Mutating an antibody against an NYN domain-containing protein

The surface this antibody covers mixes charged helices with exposed loops and a few aromatic side chains. The target is an NYN domain-containing protein, and the binder is an Fv whose heavy (VH) and light (VL) chains both touch it. All structures and binding outcomes here are predicted by computer rather than measured.

The target sequence: MKTIVLIDGGHLRVLARQAGLIYDADLIEAVGLGCVDRAEALIRIQYYDCVPFNGVVRLPVTGVERDFAGTDRWLYDLSERDYMMVRLGTLKFRGFKPRALPLAPGLTDDDFRPDFEQRGLDLRIGLDIADIVSQRSAERLIWVTGDPGLAPAFEHARQRGLQVIVVTFPGQRVPPELLWAADVNRRMEWPAN

The starting antibody: VH: QVQLKQSGAELMKPGASVKISCKATGYNVAYSYMEWVKQRPGHGLEWIGEILPSFDIINYNEKFKGKATLTADTSSNTAYMQLSSLTSEDSAVYYCARGYDGDYYRFGNGAFEFWGQGTSVTVSS VL: DIQLTQSPASLSASVGETVTITCRASGNAYDFIAWYQQKQGKSPQLLVYNADKLADGVPSRFSGSGSGTQYSLKINSLQPEDFGNYYCQHNNNARHTFGGGTKLELK

Computed backbone of the complex, before any changes:
Amino acid sequence: MKTIVLIDGGHLRVLARQAGLIYDADLIEAVGLGCVDRAEALIRIQYYDCVPFNGVVRLPVTGVERDFAGTDRWLYDLSERDYMMVRLGTLKFRGFKPRALPLAPGLTDDDFRPDFEQRGLDLRIGLDIADIVSQRSAERLIWVTGDPGLAPAFEHARQRGLQVIVVTFPGQRVPPELLWAADVNRRMEWPAN
Amino acid sequence: QVQLKQSGAELMKPGASVKISCKATGYNVAYSYMEWVKQRPGHGLEWIGEILPSFDIINYNEKFKGKATLTADTSSNTAYMQLSSLTSEDSAVYYCARGYDGDYYRFGNGAFEFWGQGTSVTVSS
Amino acid sequence: DIQLTQSPASLSASVGETVTITCRASGNAYDFIAWYQQKQGKSPQLLVYNADKLADGVPSRFSGSGSGTQYSLKINSLQPEDFGNYYCQHNNNARHTFGGGTKLELK
Repeated sequence: MKTIVLIDGGHLRVLARQAGLIYDADLIEAVGLGCVDRAEALIRIQYYDCVPFNGVVRLPVTGVERDFAGTDRWLYDLSERDYMMVRLGTLKFRGFKPRALPLAPGLTDDDFRPDFEQRGLDLRIGLDIADIVSQRSAERLIWVTGDPGLAPAFEHARQRGLQVIVVTFPGQRVPPELLWAADVNRRMEWPAN
Repeated sequence: QVQLKQSGAELMKPGASVKISCKATGYNVAYSYMEWVKQRPGHGLEWIGEILPSFDIINYNEKFKGKATLTADTSSNTAYMQLSSLTSEDSAVYYCARGYDGDYYRFGNGAFEFWGQGTSVTVSS
Repeated sequence: DIQLTQSPASLSASVGETVTITCRASGNAYDFIAWYQQKQGKSPQLLVYNADKLADGVPSRFSGSGSGTQYSLKINSLQPEDFGNYYCQHNNNARHTFGGGTKLELK
């Protein structure tokens, strides 16, 4: 059966952190390839993430400017791998939020965290699923995520005759909404890192 | 303005345990990784492990599992490392260092920007 | 884990010279490389992160470069305060590995 893998990069990174793993293009490729069974004909691995935020922001208490700089060279390397399609949204800096409430007098900048929003990523995933359904470019979708927020898009694919497989890892807290959106829960061990 | 103050030098007997403290000022220890590093005389730096209290995450270098135990007390803004079953190979300077903010990990690399002054542990042979 | 091999292990140079220290990774480090300076009896200080980004307050005579498995720290026009030990570090997510170090001595 023709199979497309969809990887939520933001959630895979969190799962890998909790498992104490290096997060790089090698891990992502190993996950994408490793979740496919022998009988499945892998068409593409679609990896969804956001580019690092780059920019200067003012810290919330002192007003000192901080330059955020990240690297995206690993995303470029990932995009060159066989079967890999990298799909990118943007991160929007939304200001600072307190780490705890209520606020106490004598706060420092570190009593706040930056609020970054992933924009355009969910829409991109949803549109890609709709295109897969309309073009009949796959018969199975394998979903690697911990976030049930796109369950409706995968439910739509099921209603249109595609099989939906969710991949889960050992120790992952799995929201019921992920399991309800899938025909199969495929358990996967973390690749050797 | 970020500062990490470590507890003083320790002279220990083999088989004992020692607990090193790392008191943070200028930030809240709950929200950033606290990293621990070993340096033996004439040897380089070895990463021991890290703790992020706000997410209950503790990661160890495999070499130090069973040797080191990392904890934190957020009310005193202090991180701790306990070394058990001391041997002469545990004689070293131990550093704490501030790693990533737990909410920033996607955008950086975990470089250790702020370091404590080091704690010398000497285990008599 | 990614292992790091620094070279040279020691280096003698004069004030005003330009030196380069290399760090080879056992696998692709994806620019997750930092460089530290440690002077005698002091704690390490961050010089470079993300392979080529200078930390705040670090003089522009320091620069990092590289990609893949090969990374370098360059020090232009050495100053007397630059002598000491230099370490590269790989850090990605939940793993940290240090190179073996390079001792930079006055010739």

Numbering is sequential along each chain. Antibody residues carry VH or VL, and residues without a prefix belong to the target. At the start, VL lies against the loop from G20 to D24 and the helix carrying R73 and W74, while VH reaches R13, R17, R99, D110 and F116. Each mutant is built on the reference, the best design so far, and compared with it.

We begin with VH L52N in CDR-H2, where the leucine makes no lasting contact with the target. This mutation is predicted to be highly beneficial for binding, and it enters the reference. The asparagine makes no lasting contact either, but nearby VH E50 gains a salt bridge to R17 and VH N59 a hydrogen bond to its backbone, while a couple of backbone bonds elsewhere disappear. The benefit is probably indirect, with the loop settling differently around R17.

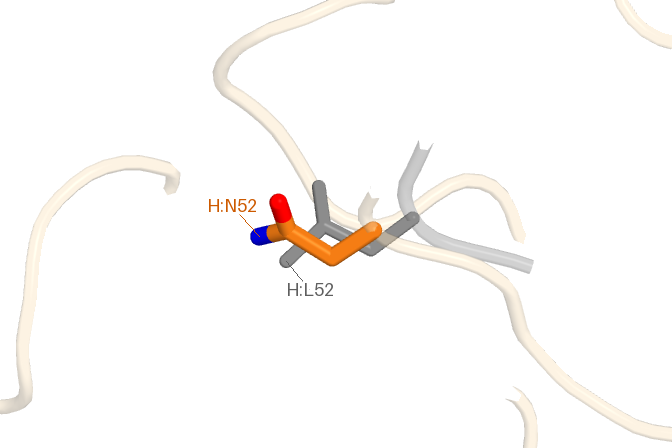
VH L52N has no target residue near enough to draw; in these close-ups, old side chains are gray, new ones orange and target residues blue. Only one of the repeated predictions is pictured each time, with dashes for its possible hydrogen bonds; only those that persist from model to model count as bonds in the text.

VL D31W replaces a CDR-L1 aspartate that forms a salt bridge with R73. The mutant roughly matches the reference in predicted binding and is set aside. Tryptophan rests against R73 and W74, so added packing may offset the lost charge pair.

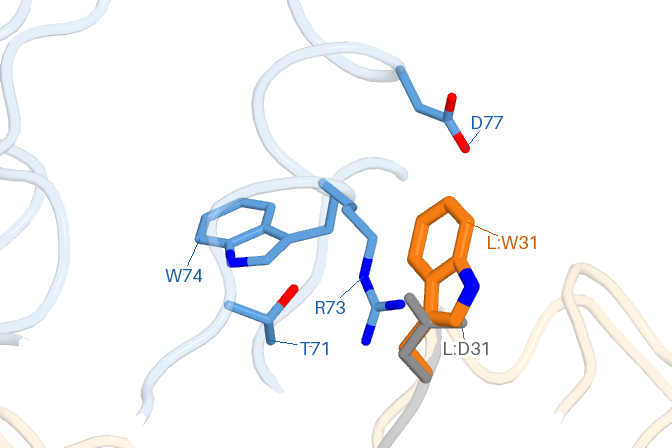
VL D31W with T71, R73, W74 and D77.

The next mutant combines VH G26D, VL Y30L and VL D56Q. The glycine grazes T108, the aspartate pairs with R66, and the tyrosine lies against D24, A25, W74 and D77 while hydrogen bonding to R81. The mutant is predicted to bind far more loosely and is dropped. Leucine keeps only W74, glutamine loses the salt bridge, and VH D26 still just grazes T108. Losing the tyrosine's ring and hydroxyl is a plausible cause, though the mutations are not tested separately.

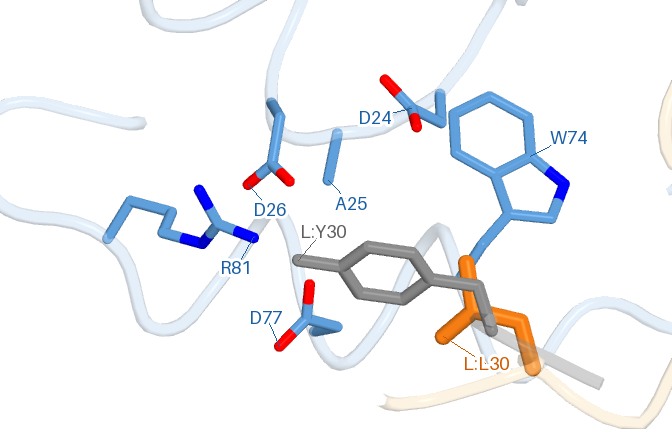
VL Y30L with D24, A25, D26, W74, D77 and R81.

Consider VL D31N, which turns the acid paired with R73 into an amide. It tends to leave predicted binding alone, and the reference stands. Asparagine still touches R73 without a salt bridge, suggesting that the charge is dispensable.

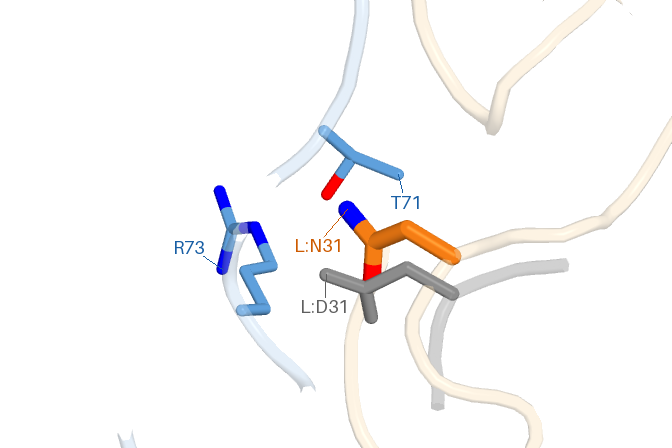
VL D31N with T71 and R73.

VL D31Q alters the same R73 partner, this time alongside VH F107M in CDR-H3, where phenylalanine nestles among F53, F68, P114 and F116. The pair is likely neutral for binding and is not kept. Glutamine touches T71 and R73, and methionine retains the phenylalanine's partners. A flexible hydrophobic side chain seems able to stand in for the ring.

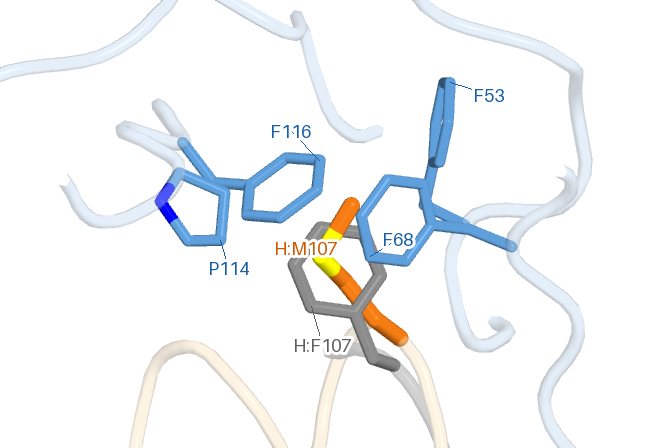
VH F107M with F53, F68, P114 and F116.

VH E50D, VL F32V and VL Y49L come together. The glutamate pairs with R17, the phenylalanine sits against T71 and W74, and the tyrosine brushes D67 through A69. This mutant falls far below the reference in predicted binding and is discarded. The model cannot place it reliably, so there are no new contacts to read. All the replacements are smaller and may fall short of their partners, but none can be singled out.

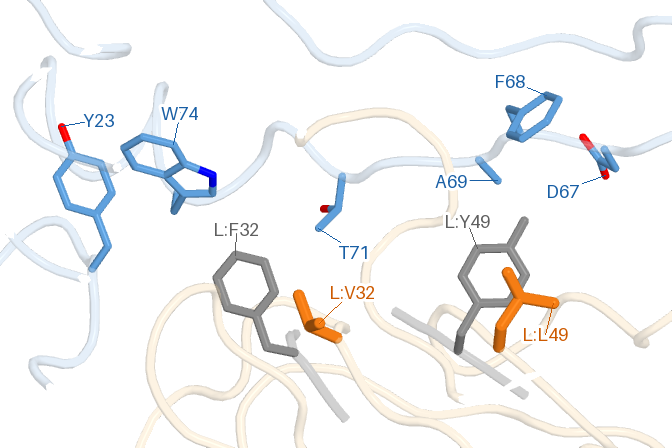
VL F32V and VL Y49L with Y23, D67, F68, A69, T71 and W74.

Next are VH Y33F, VH I57F and VL D31G, whose original side chains touch R17, Q18 and R73 respectively. The mutant is expected to bind more loosely, so the reference stays. Both phenylalanines contact R17, and VH F57 keeps Q18. Glycine scarcely reaches R73, which pairs with VL D52 instead, and VL N93 loses a hydrogen bond to the R13 backbone. The cost could lie in the missing hydroxyl, crowding near R17 or a more flexible CDR-L1.

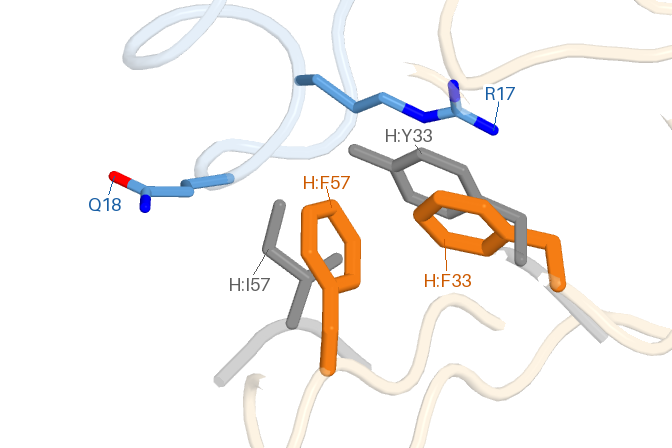
VH I57F and VH Y33F with R17 and Q18.

Now take VH S32Y, VH R106Y and VL K53N. The serine has no stable partner, the arginine lies against L91 and F116 with a backbone bond to F53, and the lysine touches A69. Together they tend to improve predicted binding, and all are carried forward. VH Y32 hydrogen bonds to D110. VH Y106 keeps the F53 bond, contacts C50 and L91, and hydrogen bonds to R13 and D49, while VL N53 only skims A69. Either tyrosine could contribute, and a neutral ring may suit the neighborhood of R13 better than another positive charge.

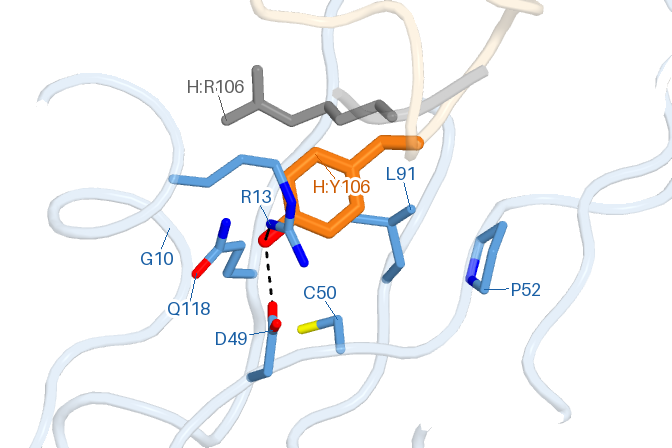
VH R106Y with G10, R13, D49, C50, P52, L91 and Q118.

VH S54A changes a serine with no regular target contact, and VH Y106G removes the ring just placed between R13 and D49. The pair is likely detrimental to binding and is not adopted. Alanine also makes no lasting contact, and glycine keeps just a faint touch on R13. The emptied tyrosine site is the likelier explanation.

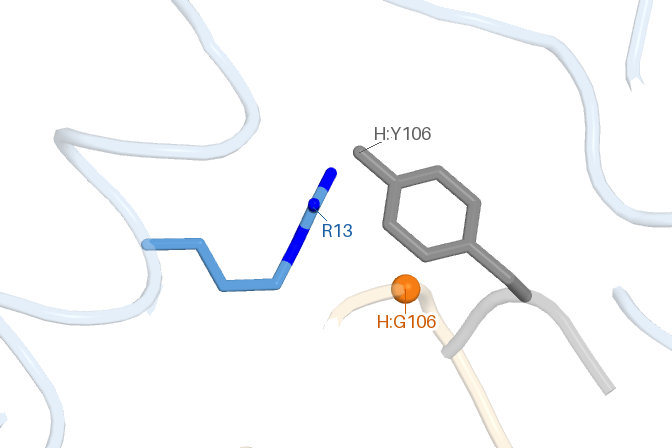
VH Y106G near R13, with the old binder overlaid on the new pose.

VH Y31S shrinks a CDR-H1 tyrosine that leans on R99 and D110. This mutant underperforms the reference in predicted binding and is left behind. Serine keeps R99 but loses D110, suggesting that the ring's reach matters.

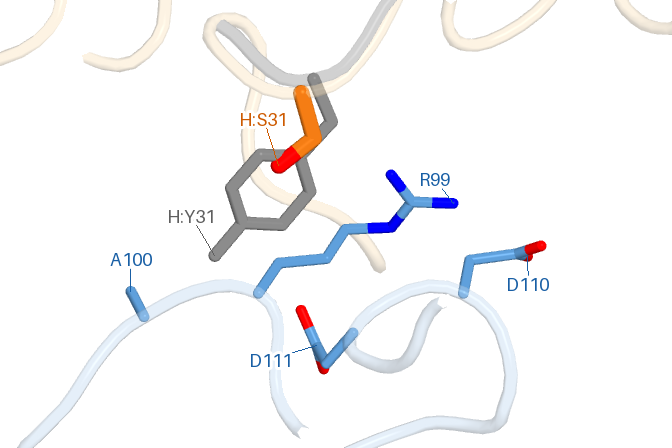
VH Y31S with R99, A100, D110 and D111.

VH Y31D changes that same tyrosine, together with VH G102Y, where glycine has no steady partner, and VH F107P, where phenylalanine fills the hydrophobic patch around F53, F68 and F116. The mutant is predicted to bind more loosely and is dropped. Aspartate gains a salt bridge to R99 but, like serine, loses D110. The new tyrosine finds no partner, and proline sits by R13 and W74 instead of the patch. Proline may reshape CDR-H3, though the loss of VH Y31 could also account for the result.

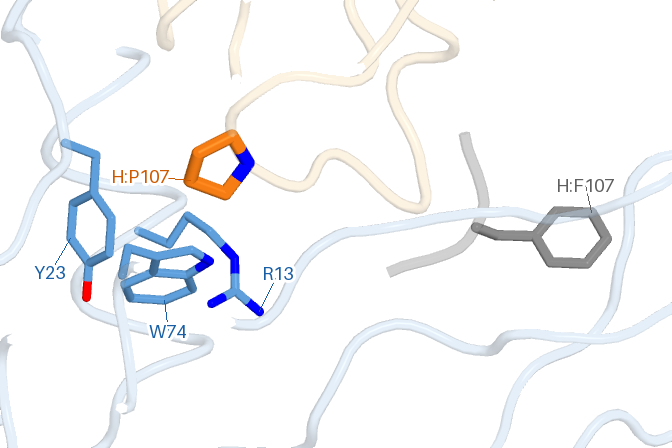
VH F107P with R13, Y23 and W74, with the old binder overlaid on the new pose.

Consider VL A94V in CDR-L3, where alanine fits against R17 and G20. It tends to worsen predicted binding, so alanine stays. Valine adds contacts with L21 and I22, but VL N92 loses its hold on Y23, and VL Y30 loses D24. The extra bulk probably nudges its neighbors off the target loop.

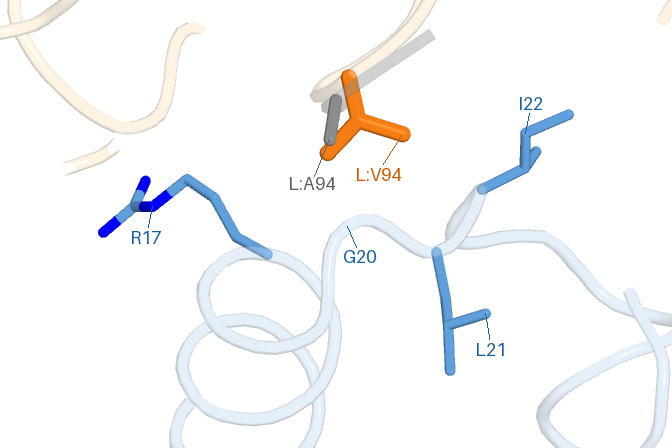
VL A94V with R17, G20, L21 and I22.

VH G108D replaces a glycine that lightly brushes F68. It is likely neutral for binding and is not retained. The aspartate finds no steady partner, which may explain the tolerance. VH D103 gains contacts with R99 and R113, without a clear net benefit.

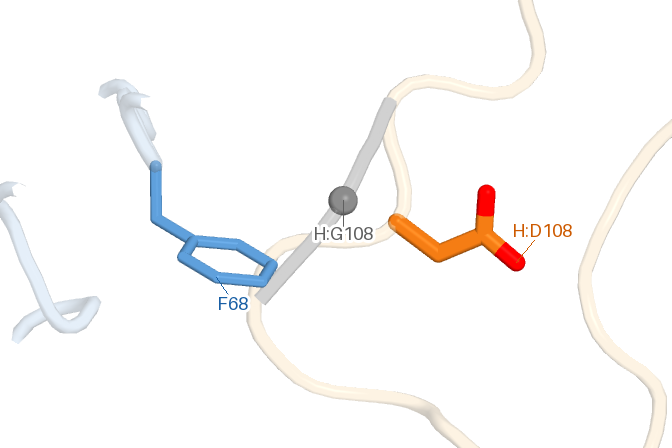
VH G108D with F68.

VH Y100R and VH Y104D replace CDR-H3 tyrosines that only graze R17. The mutant outperforms the reference in predicted binding and takes its place. VH D104 forms a salt bridge with R99 and touches R113, while VH D101 switches from R99 to R66. VH R100 hydrogen bonds to the D67 backbone and lies against R66 despite their like charges. The loop appears to match acids to target arginines more fully, although the credit belongs to the pair.

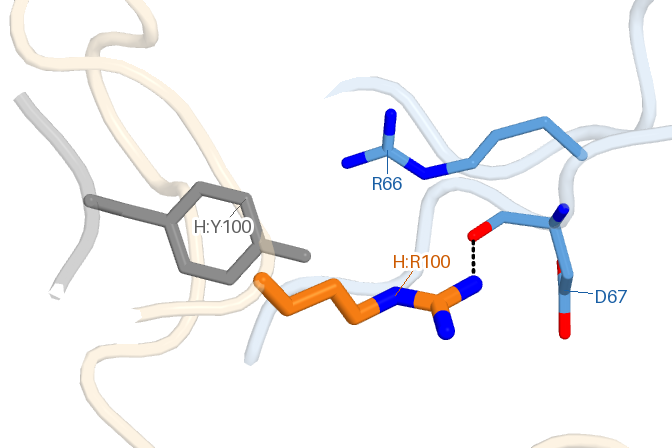
VH Y100R with R66 and D67, with the old binder overlaid on the new pose.

VH R98K swaps the arginine that pairs with D110 for another positive residue. The mutant is predicted to bind far more loosely and is discarded. Lysine makes no lasting contact, VH G26 loses its backbone bond to T108, and VH R100 leaves R66. Charge alone seems insufficient: arginine's longer reach and flat, hydrogen-bonding tip probably secure this region.

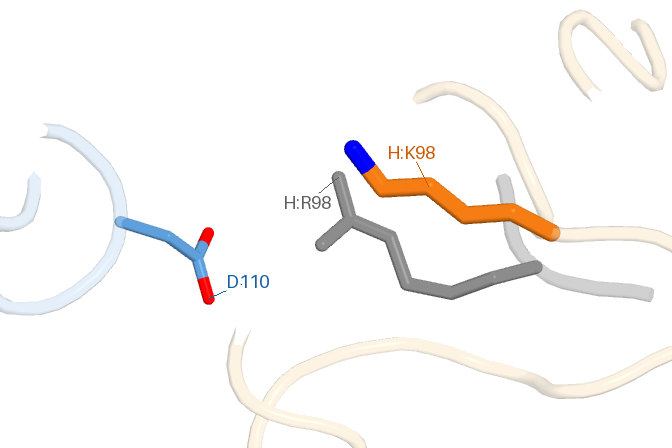
VH R98K with D110.

The best design overall is the one that gains VH Y100R and VH Y104D on top of VH L52N, VH S32Y, VH R106Y and VL K53N. Its modelled interface is confident, and its predicted binding is far better than at the start.

The final antibody: VH: QVQLKQSGAELMKPGASVKISCKATGYNVAYYYMEWVKQRPGHGLEWIGEINPSFDIINYNEKFKGKATLTADTSSNTAYMQLSSLTSEDSAVYYCARGRDGDDYYFGNGAFEFWGQGTSVTVSS VL: DIQLTQSPASLSASVGETVTITCRASGNAYDFIAWYQQKQGKSPQLLVYNADNLADGVPSRFSGSGSGTQYSLKINSLQPEDFGNYYCQHNNNARHTFGGGTKLELK

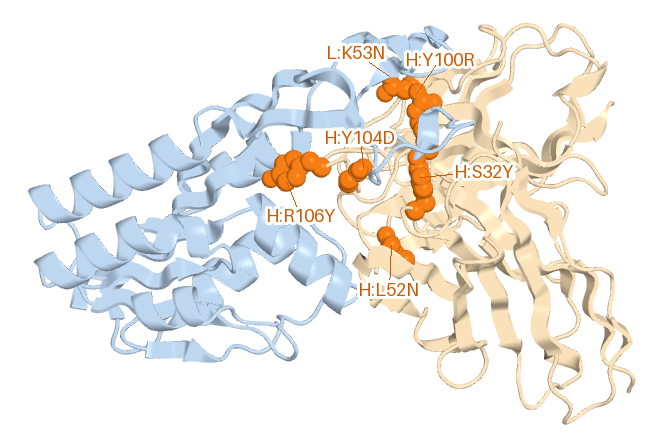
The final complex, with the target pale blue, the antibody pale orange and side chains that differ from the start as orange spheres.

For this target, the predictions favor arginine at VH 98 for D110, a large ring at VH 31 beside R99, and small alanine at VL 94 against the G20 loop. They also favor asparagine over leucine at VH 52, apparently helping VH E50 meet R17.

Evidence from combined mutations supports tyrosines at VH 32 for D110, VH 106 near D49, and VL 30 by W74 and R81. It also supports aromatic VL F32, the pairing of VH R100 with VH D104, and a sizable hydrophobic residue at VH 107, which in the final pose rests against C50 through P52 and L91.

VL 31 accepts tryptophan, asparagine or glutamine, and VH 108 tolerates aspartate. The predictions argue against shrinking well-seated aromatics, putting proline at VH 107, adding bulk at VL 94, or treating lysine as a substitute for VH R98.